# Side-chain replacements in a nanobody against a bacterial YCII-related domain

The starting design was a 120-residue nanobody (VHH), modelled against a helix and the following loop of a bacterial YCII-related domain-containing protein. None of these binders was made or assayed, so all structures and effects on binding are predictions.

Target sequence: MANYVLIYNDGKLPKTDAENEVIMAAWVKWFGDIGAALIDAGNPFGKSTAVATDGTVQAGAPSGLTGYTILSADSLDAATAWAKNCPHLSSGGIVEVYETLQVM

Starting nanobody: EVQVVESGGGLVQPGGSLRLSCAASGFGSGAKIEFYGWYRQAPGNQHERVAIIFSDGTTEYPDSVKGRFTISRDNAKNTGYLQMNSLKSEDTAVYYCAALLLEGRFSLYWGQGTQVTVSS

Predicted structure:
Amino acid sequence: MANYVLIYNDGKLPKTDAENEVIMAAWVKWFGDIGAALIDAGNPFGKSTAVATDGTVQAGAPSGLTGYTILSADSLDAATAWAKNCPHLSSGGIVEVYETLQVM
Amino acid sequence: EVQVVESGGGLVQPGGSLRLSCAASGFGSGAKIEFYGWYRQAPGNQHERVAIIFSDGTTEYPDSVKGRFTISRDNAKNTGYLQMNSLKSEDTAVYYCAALLLEGRFSLYWGQGTQVTVSS
């Protein structure tokens, strides 16, 4: 059992209020299906910066990540199975799944 | 502080009934409860969702409880309910309520659980 971070990239914003309601309902249902495994429903990301090793600051992170969710699962495969039903995919986005390791 | 508190568990004979309550509190007037969900866990098992009710009143049940369990919600009281009828020994578990709130972001809150025991 470990925590997995789902990191979102890309995806289309809804063009209408009706589209937004459908998308929000899909997220609500998906969270309900995950249930006890849901650690943090997450949020979309706002503004970002990147800081280089020499201390320079760049507006806008080059990775362009758009949000996250955290869930628990018995394996990377199990976490990936949850990700396959993520509404972000239906919005044309990409979902990356990362295992977190307990180091401290 | 947001709280979700279950009540209504207990010991009941096979074929009996219980009604569980799930009271949510500690959030601002702008918050919306998107769903109440009831989940159960018997020893050695993962959580099983047994009922969910969404803000538009739609509900979902697994086949194992369909026709016997009814979920409802009272939005004025910020309370969800699970009516459990025709209880069987296999319904014995700790029952947890979860409420998904939207208050600027989605947050899922869990109660501490209430024991339901079906035994002759």

Residues are numbered sequentially along each chain, not by an antibody scheme.

The target's helix presented a nonpolar patch formed by M24, V28, F31 and G32. The nanobody covered it with E34 and F35 of CDR1, I52 and F54 of CDR2, and L100 and F106 of CDR3. Alongside, its R49 and E60 formed salt bridges with the target's D33 and K29, respectively.

The target's loop met the nanobody's framework residues Y39, H47 and W110, together with R105 and L108 of CDR3. Each mutant below was compared with the template, meaning the best design up to that point.

## F35L

In CDR1, F35 lay against the target's V28, F31 and G32. With leucine in its place, the nanobody was predicted to bind more weakly. The mutant could not be placed reliably on the target, leaving its contacts unknown. Leucine is hydrophobic, but it probably could not cover the helix as a flat ring did.

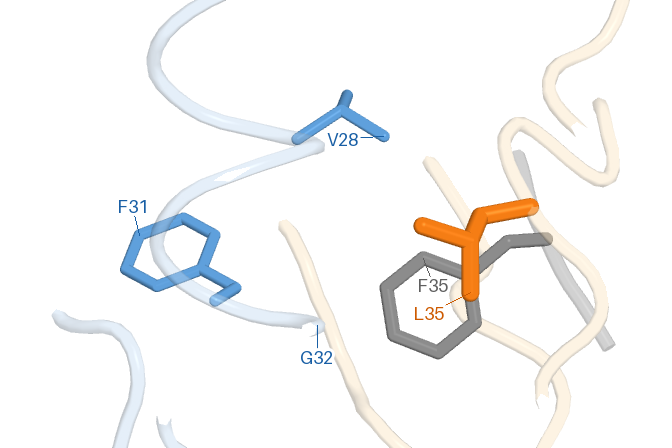
F35L is shown with the old side chain in gray, the new one in orange, and target residues V28, F31 and G32 in blue. Each close-up shows one of several predicted models, with close polar atoms joined by dashes; the text goes by what most predictions agree on, which may be fewer bonds.

## F35S

The same ring, resting on target V28, F31 and G32, was next replaced with serine. Predicted affinity decreased, and the binding geometry was uncertain. A small hydroxyl side chain would be expected to leave much of this nonpolar surface bare.

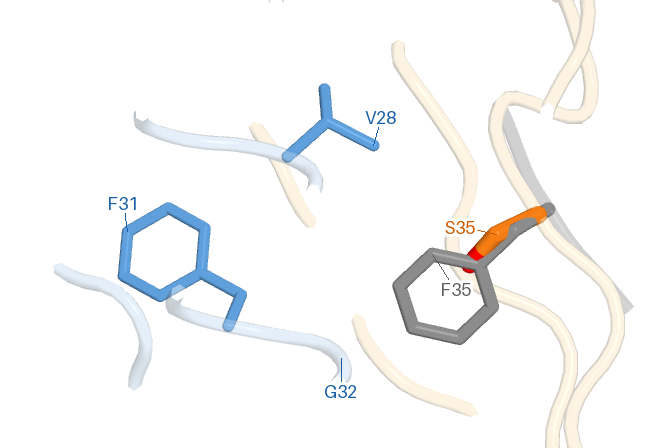
F35S is shown beside target residues V28, F31 and G32.

## F35Q

Glutamine was then substituted for F35 over the target's V28, F31 and G32. This mutant was predicted to bind much more weakly, and it gave no dependable model of the complex. Burying an amide without hydrogen-bond partners is costly, which may explain why glutamine fared worse than the shorter serine. All three replacements suggested a preference for the aromatic ring.

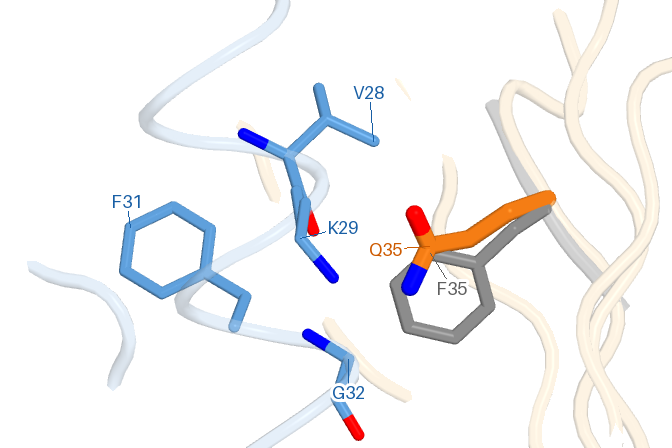
The F35Q mutant is laid onto the template's pose, with target residues V28, K29, F31 and G32.

## L101I

L101 in CDR3, which had no consistent contact with the target, was changed to isoleucine. The replacement was predicted to be helpful, and the mutant became the template. I101 had no regular target partner either, so contacts did not explain the gain. Its β-branched side chain may have steadied the loop carrying L100 and F106.

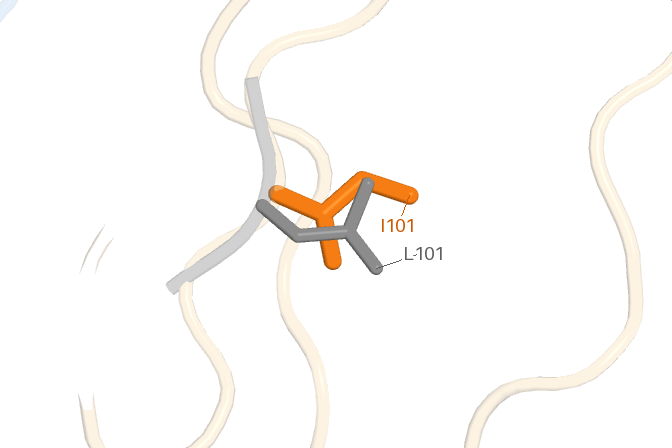
L101I is shown with no target residue close enough to draw.

## F54S

Serine replaced F54, a CDR2 residue that leaned on the target's V28 and K29. Predicted affinity decreased sharply. The new contacts could not be established, but a phenyl ring can cover both a valine and the hydrocarbon stem of a lysine, and serine presumably lacked that reach.

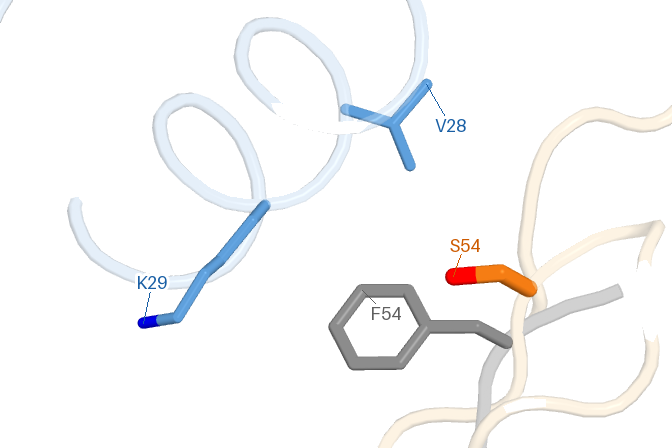
F54S is shown with target residues V28 and K29.

## I52N and E60D

Two CDR2 residues changed together, I52 to asparagine and E60 to aspartate. I52 had touched target G32, while E60 had formed a salt bridge with target K29 near the like-charged D33. The pair was predicted to be very harmful, and no trustworthy arrangement emerged. Asparagine may have been too polar, or aspartate too short to reach the lysine, but their effects could not be separated.

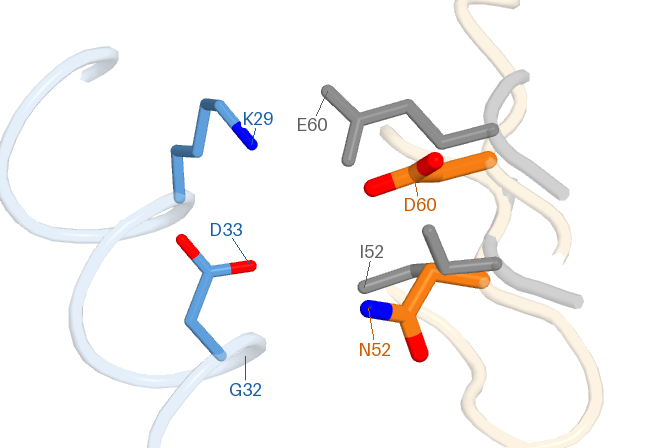
I52N and E60D are shown with target residues K29, G32 and D33.

## G30S and Y36F

In CDR1, G30 became serine and Y36 became phenylalanine. Neither original residue had lasting contact with the target. The double mutant was predicted to bind more tightly, so both replacements joined L101I in the template.

The new residues likewise made no sustained contact, leaving the gain unexplained. Serine restricts the backbone more than glycine, and phenylalanine lacks tyrosine's hydroxyl. Either change might have adjusted the loop around F35, but neither was examined alone.

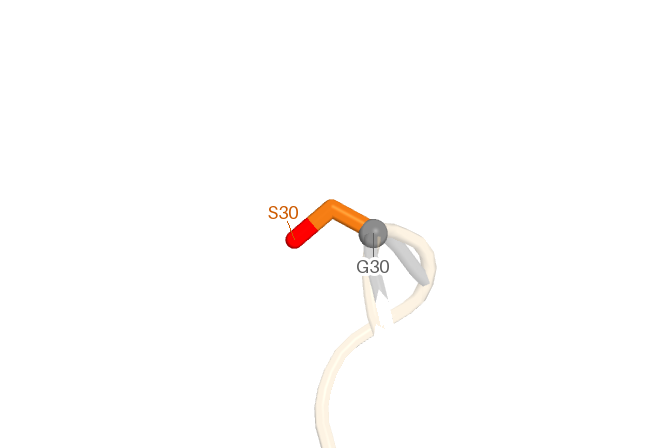
G30S is shown with no target residue within drawing distance.

## E34D

E34 of CDR1, which rested against target V28, was shortened to aspartate. The result was a large decrease in predicted affinity, with the nanobody's placement left unresolved. Because the charge was unchanged, length was the likelier cause: glutamate's extra methylene may have touched the valine while holding the carboxylate clear.

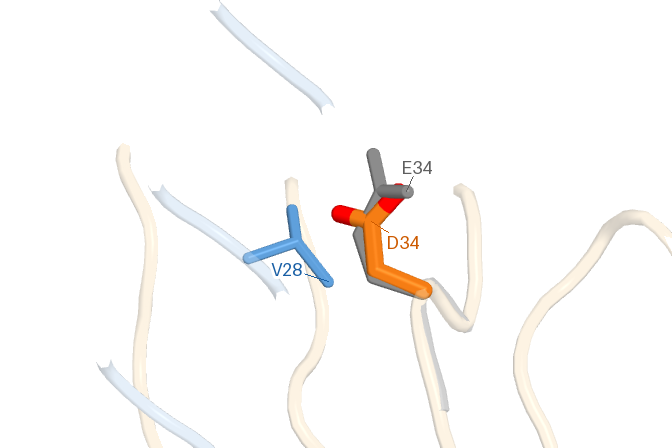
E34D is shown next to target residue V28.

## G104T

Threonine was introduced at G104 in CDR3, where glycine had only grazed the target's N43. The mutant was predicted to bind far more weakly. T104 kept no regular contact with the target, but losing so slight a touch hardly explained the outcome. Glycine permits backbone angles that threonine disfavors, and the loop may have depended on them.

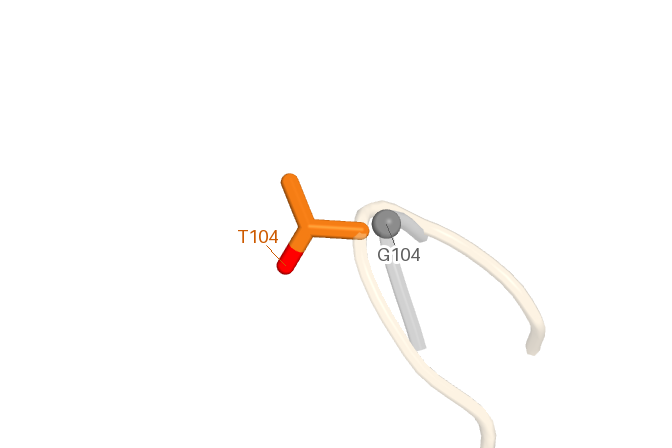
G104T is shown without target residues, none being near enough to draw.

## G57L

G57 in CDR2 had no persistent target partner and was replaced with leucine. Predicted affinity increased, and G57L was carried forward in the template. L57 did not engage the target consistently either, so the contacts offered no explanation. An indirect effect on the loop bearing F54 was one possibility.

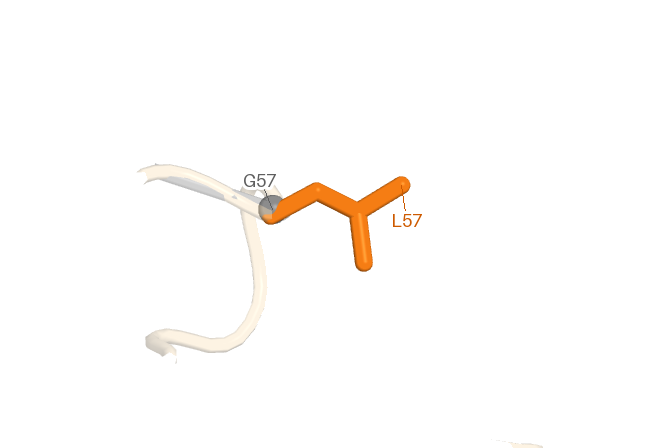
G57L is shown with no target residue in drawing range.

## F54V

Valine took the place of F54, the CDR2 ring lying on target V28 and K29. The replacement was predicted to be strongly harmful, and the complex was too uncertain for contacts to be assigned. Taken with the serine mutant, this suggested that being nonpolar was insufficient without the ring's size or shape.

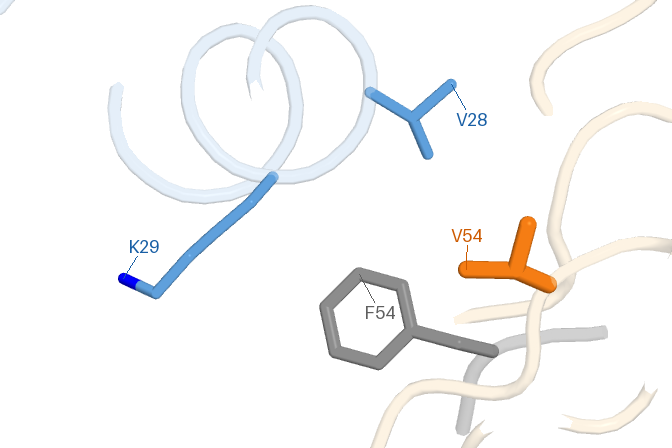
F54V is shown beside target residues V28 and K29.

## F106L

In CDR3, F106 spanned the target's M24, V28 and F31. When it was changed to leucine, predicted affinity decreased steeply. L106 still reached F31 but no longer touched M24 or V28. Elsewhere, the nanobody's I52 regained a contact with target G32 that had lapsed in the template, and its R49 was no longer close to the like-charged target K29. The reduced coverage of the helix apparently outweighed both changes.

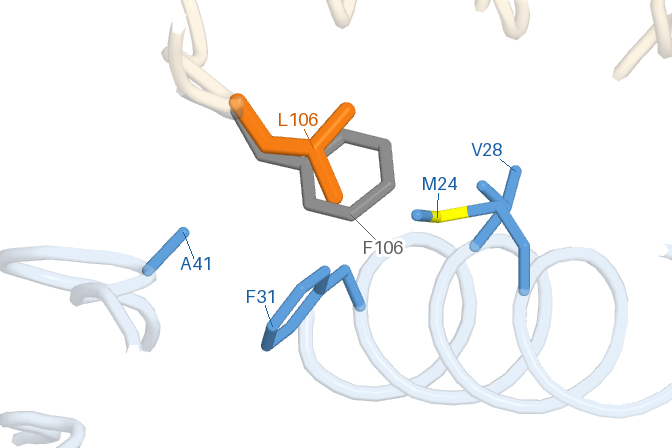
F106L is shown with target residues M24, V28, F31 and A41.

## F54W

F54, in contact with target V28 and K29, was enlarged to tryptophan. This nanobody was predicted to bind much more weakly and had no well-defined position on the target. The indole may have been too bulky for the space. Since smaller residues had also fared badly, the site seemed to favor phenylalanine's particular dimensions.

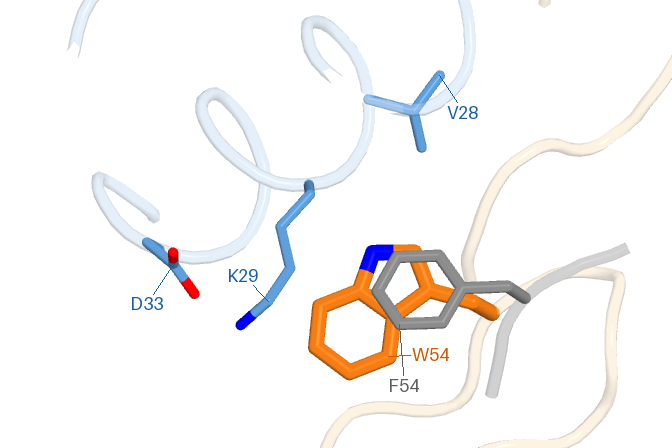
F54W is shown with target residues V28, K29 and D33.

## E60R

Arginine reversed the charge of E60 in CDR2, which had paired with target K29 while lying near target D33. The reversal was predicted to be harmful.

R60 formed a salt bridge with D33, while K29 paired with the nanobody's D56 and was no longer near its R49. The nanobody's I52 and F54 also gained contact with target G32. However, its F35 lost contact with target V28, and its Y39 lost the hydrogen bond to the G32 backbone. Better charge pairing thus appeared to come at the expense of the central fit.

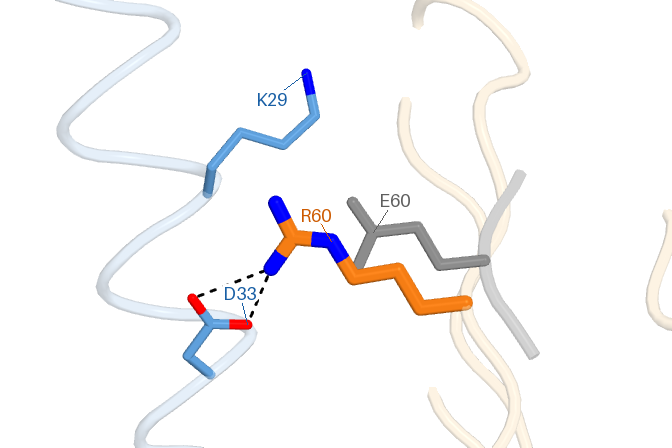
E60R is shown with target residues K29 and D33.

## R105Y

R105 in CDR3 formed a salt bridge with D40 and lay against N43, both in the target's loop. Replacing it with tyrosine decreased predicted affinity. Y105 preserved the contact with N43, but a neutral ring could not supply the salt bridge, whose loss was the likely cause.

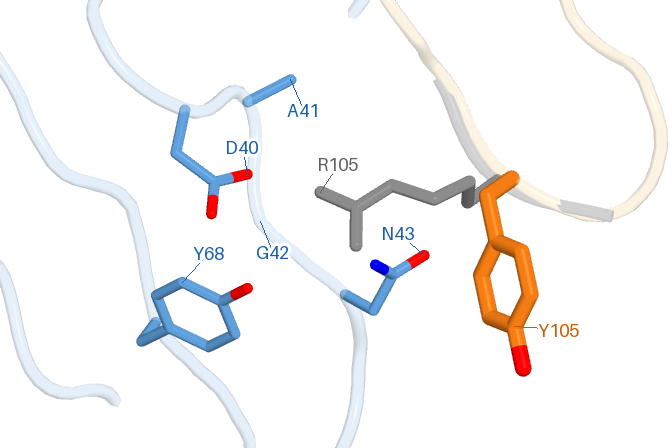
R105Y is shown with target residues D40, A41, G42, N43 and Y68.

## F106I and L108F

Within CDR3, F106 became isoleucine and L108 became phenylalanine. The former had covered target M24, V28 and F31, and the latter had touched target L38. Together the replacements were predicted to be very harmful, and no reliable binding mode was found. Loss of the ring at 106 would be consistent with F106L, although crowding by F108 could also have contributed.

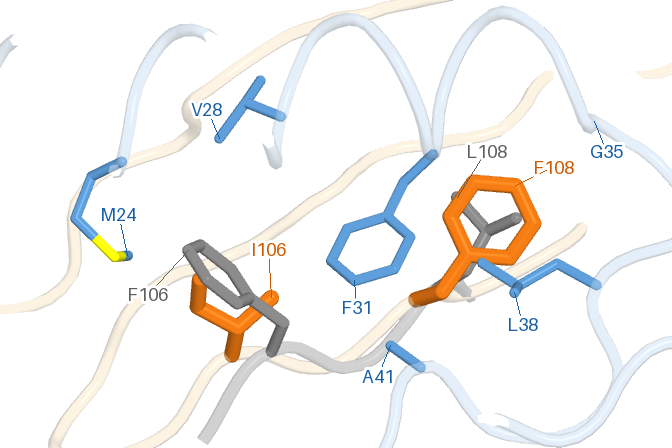
F106I and L108F are shown with target residues M24, V28, F31, G35, L38 and A41.

## G30S, Y36F, G57L and L101I combined

The best design carried these four replacements and was predicted to bind far more tightly than the starting nanobody.

Final sequence: EVQVVESGGGLVQPGGSLRLSCAASGFGSSAKIEFFGWYRQAPGNQHERVAIIFSDLTTEYPDSVKGRFTISRDNAKNTGYLQMNSLKSEDTAVYYCAALILEGRFSLYWGQGTQVTVSS

Its interface was modelled with confidence and retained the original contacts, except that between binder I52 and target G32. None of the new residues touched the target consistently, so their benefit was presumably indirect.

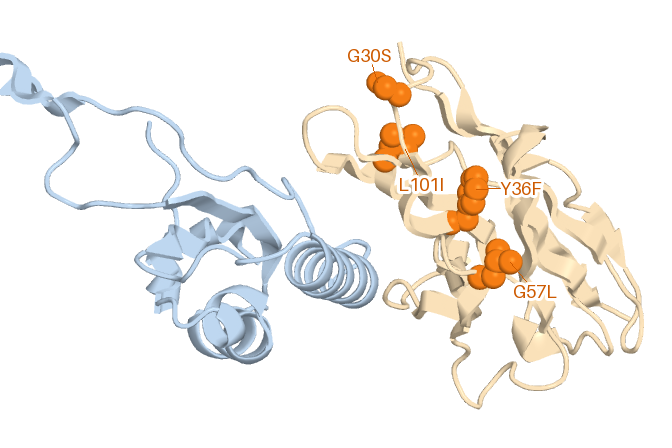
The final complex is shown with the target in pale blue, the nanobody in pale orange, and the side chains from G30S, Y36F, G57L and L101I as orange spheres.

## What the predictions favor against this target

The predictions favored phenylalanine at binder positions 35, 54 and 106, surrounding the target's V28, with a full-length glutamate at 34. They also favored keeping binder E60 opposite target K29 and binder R105 opposite target D40. The nanobody's Y39 and R49 hydrogen-bonded to the target's G32 backbone, and its H47, L100 and W110 added packing, but these positions were never varied.

The changes to avoid were shrinking any of the three rings, enlarging the one at 54, shortening E34, disturbing the existing salt bridges, and putting threonine in place of G104. Predicted gains came from leaving the contact residues intact and altering loop positions near them.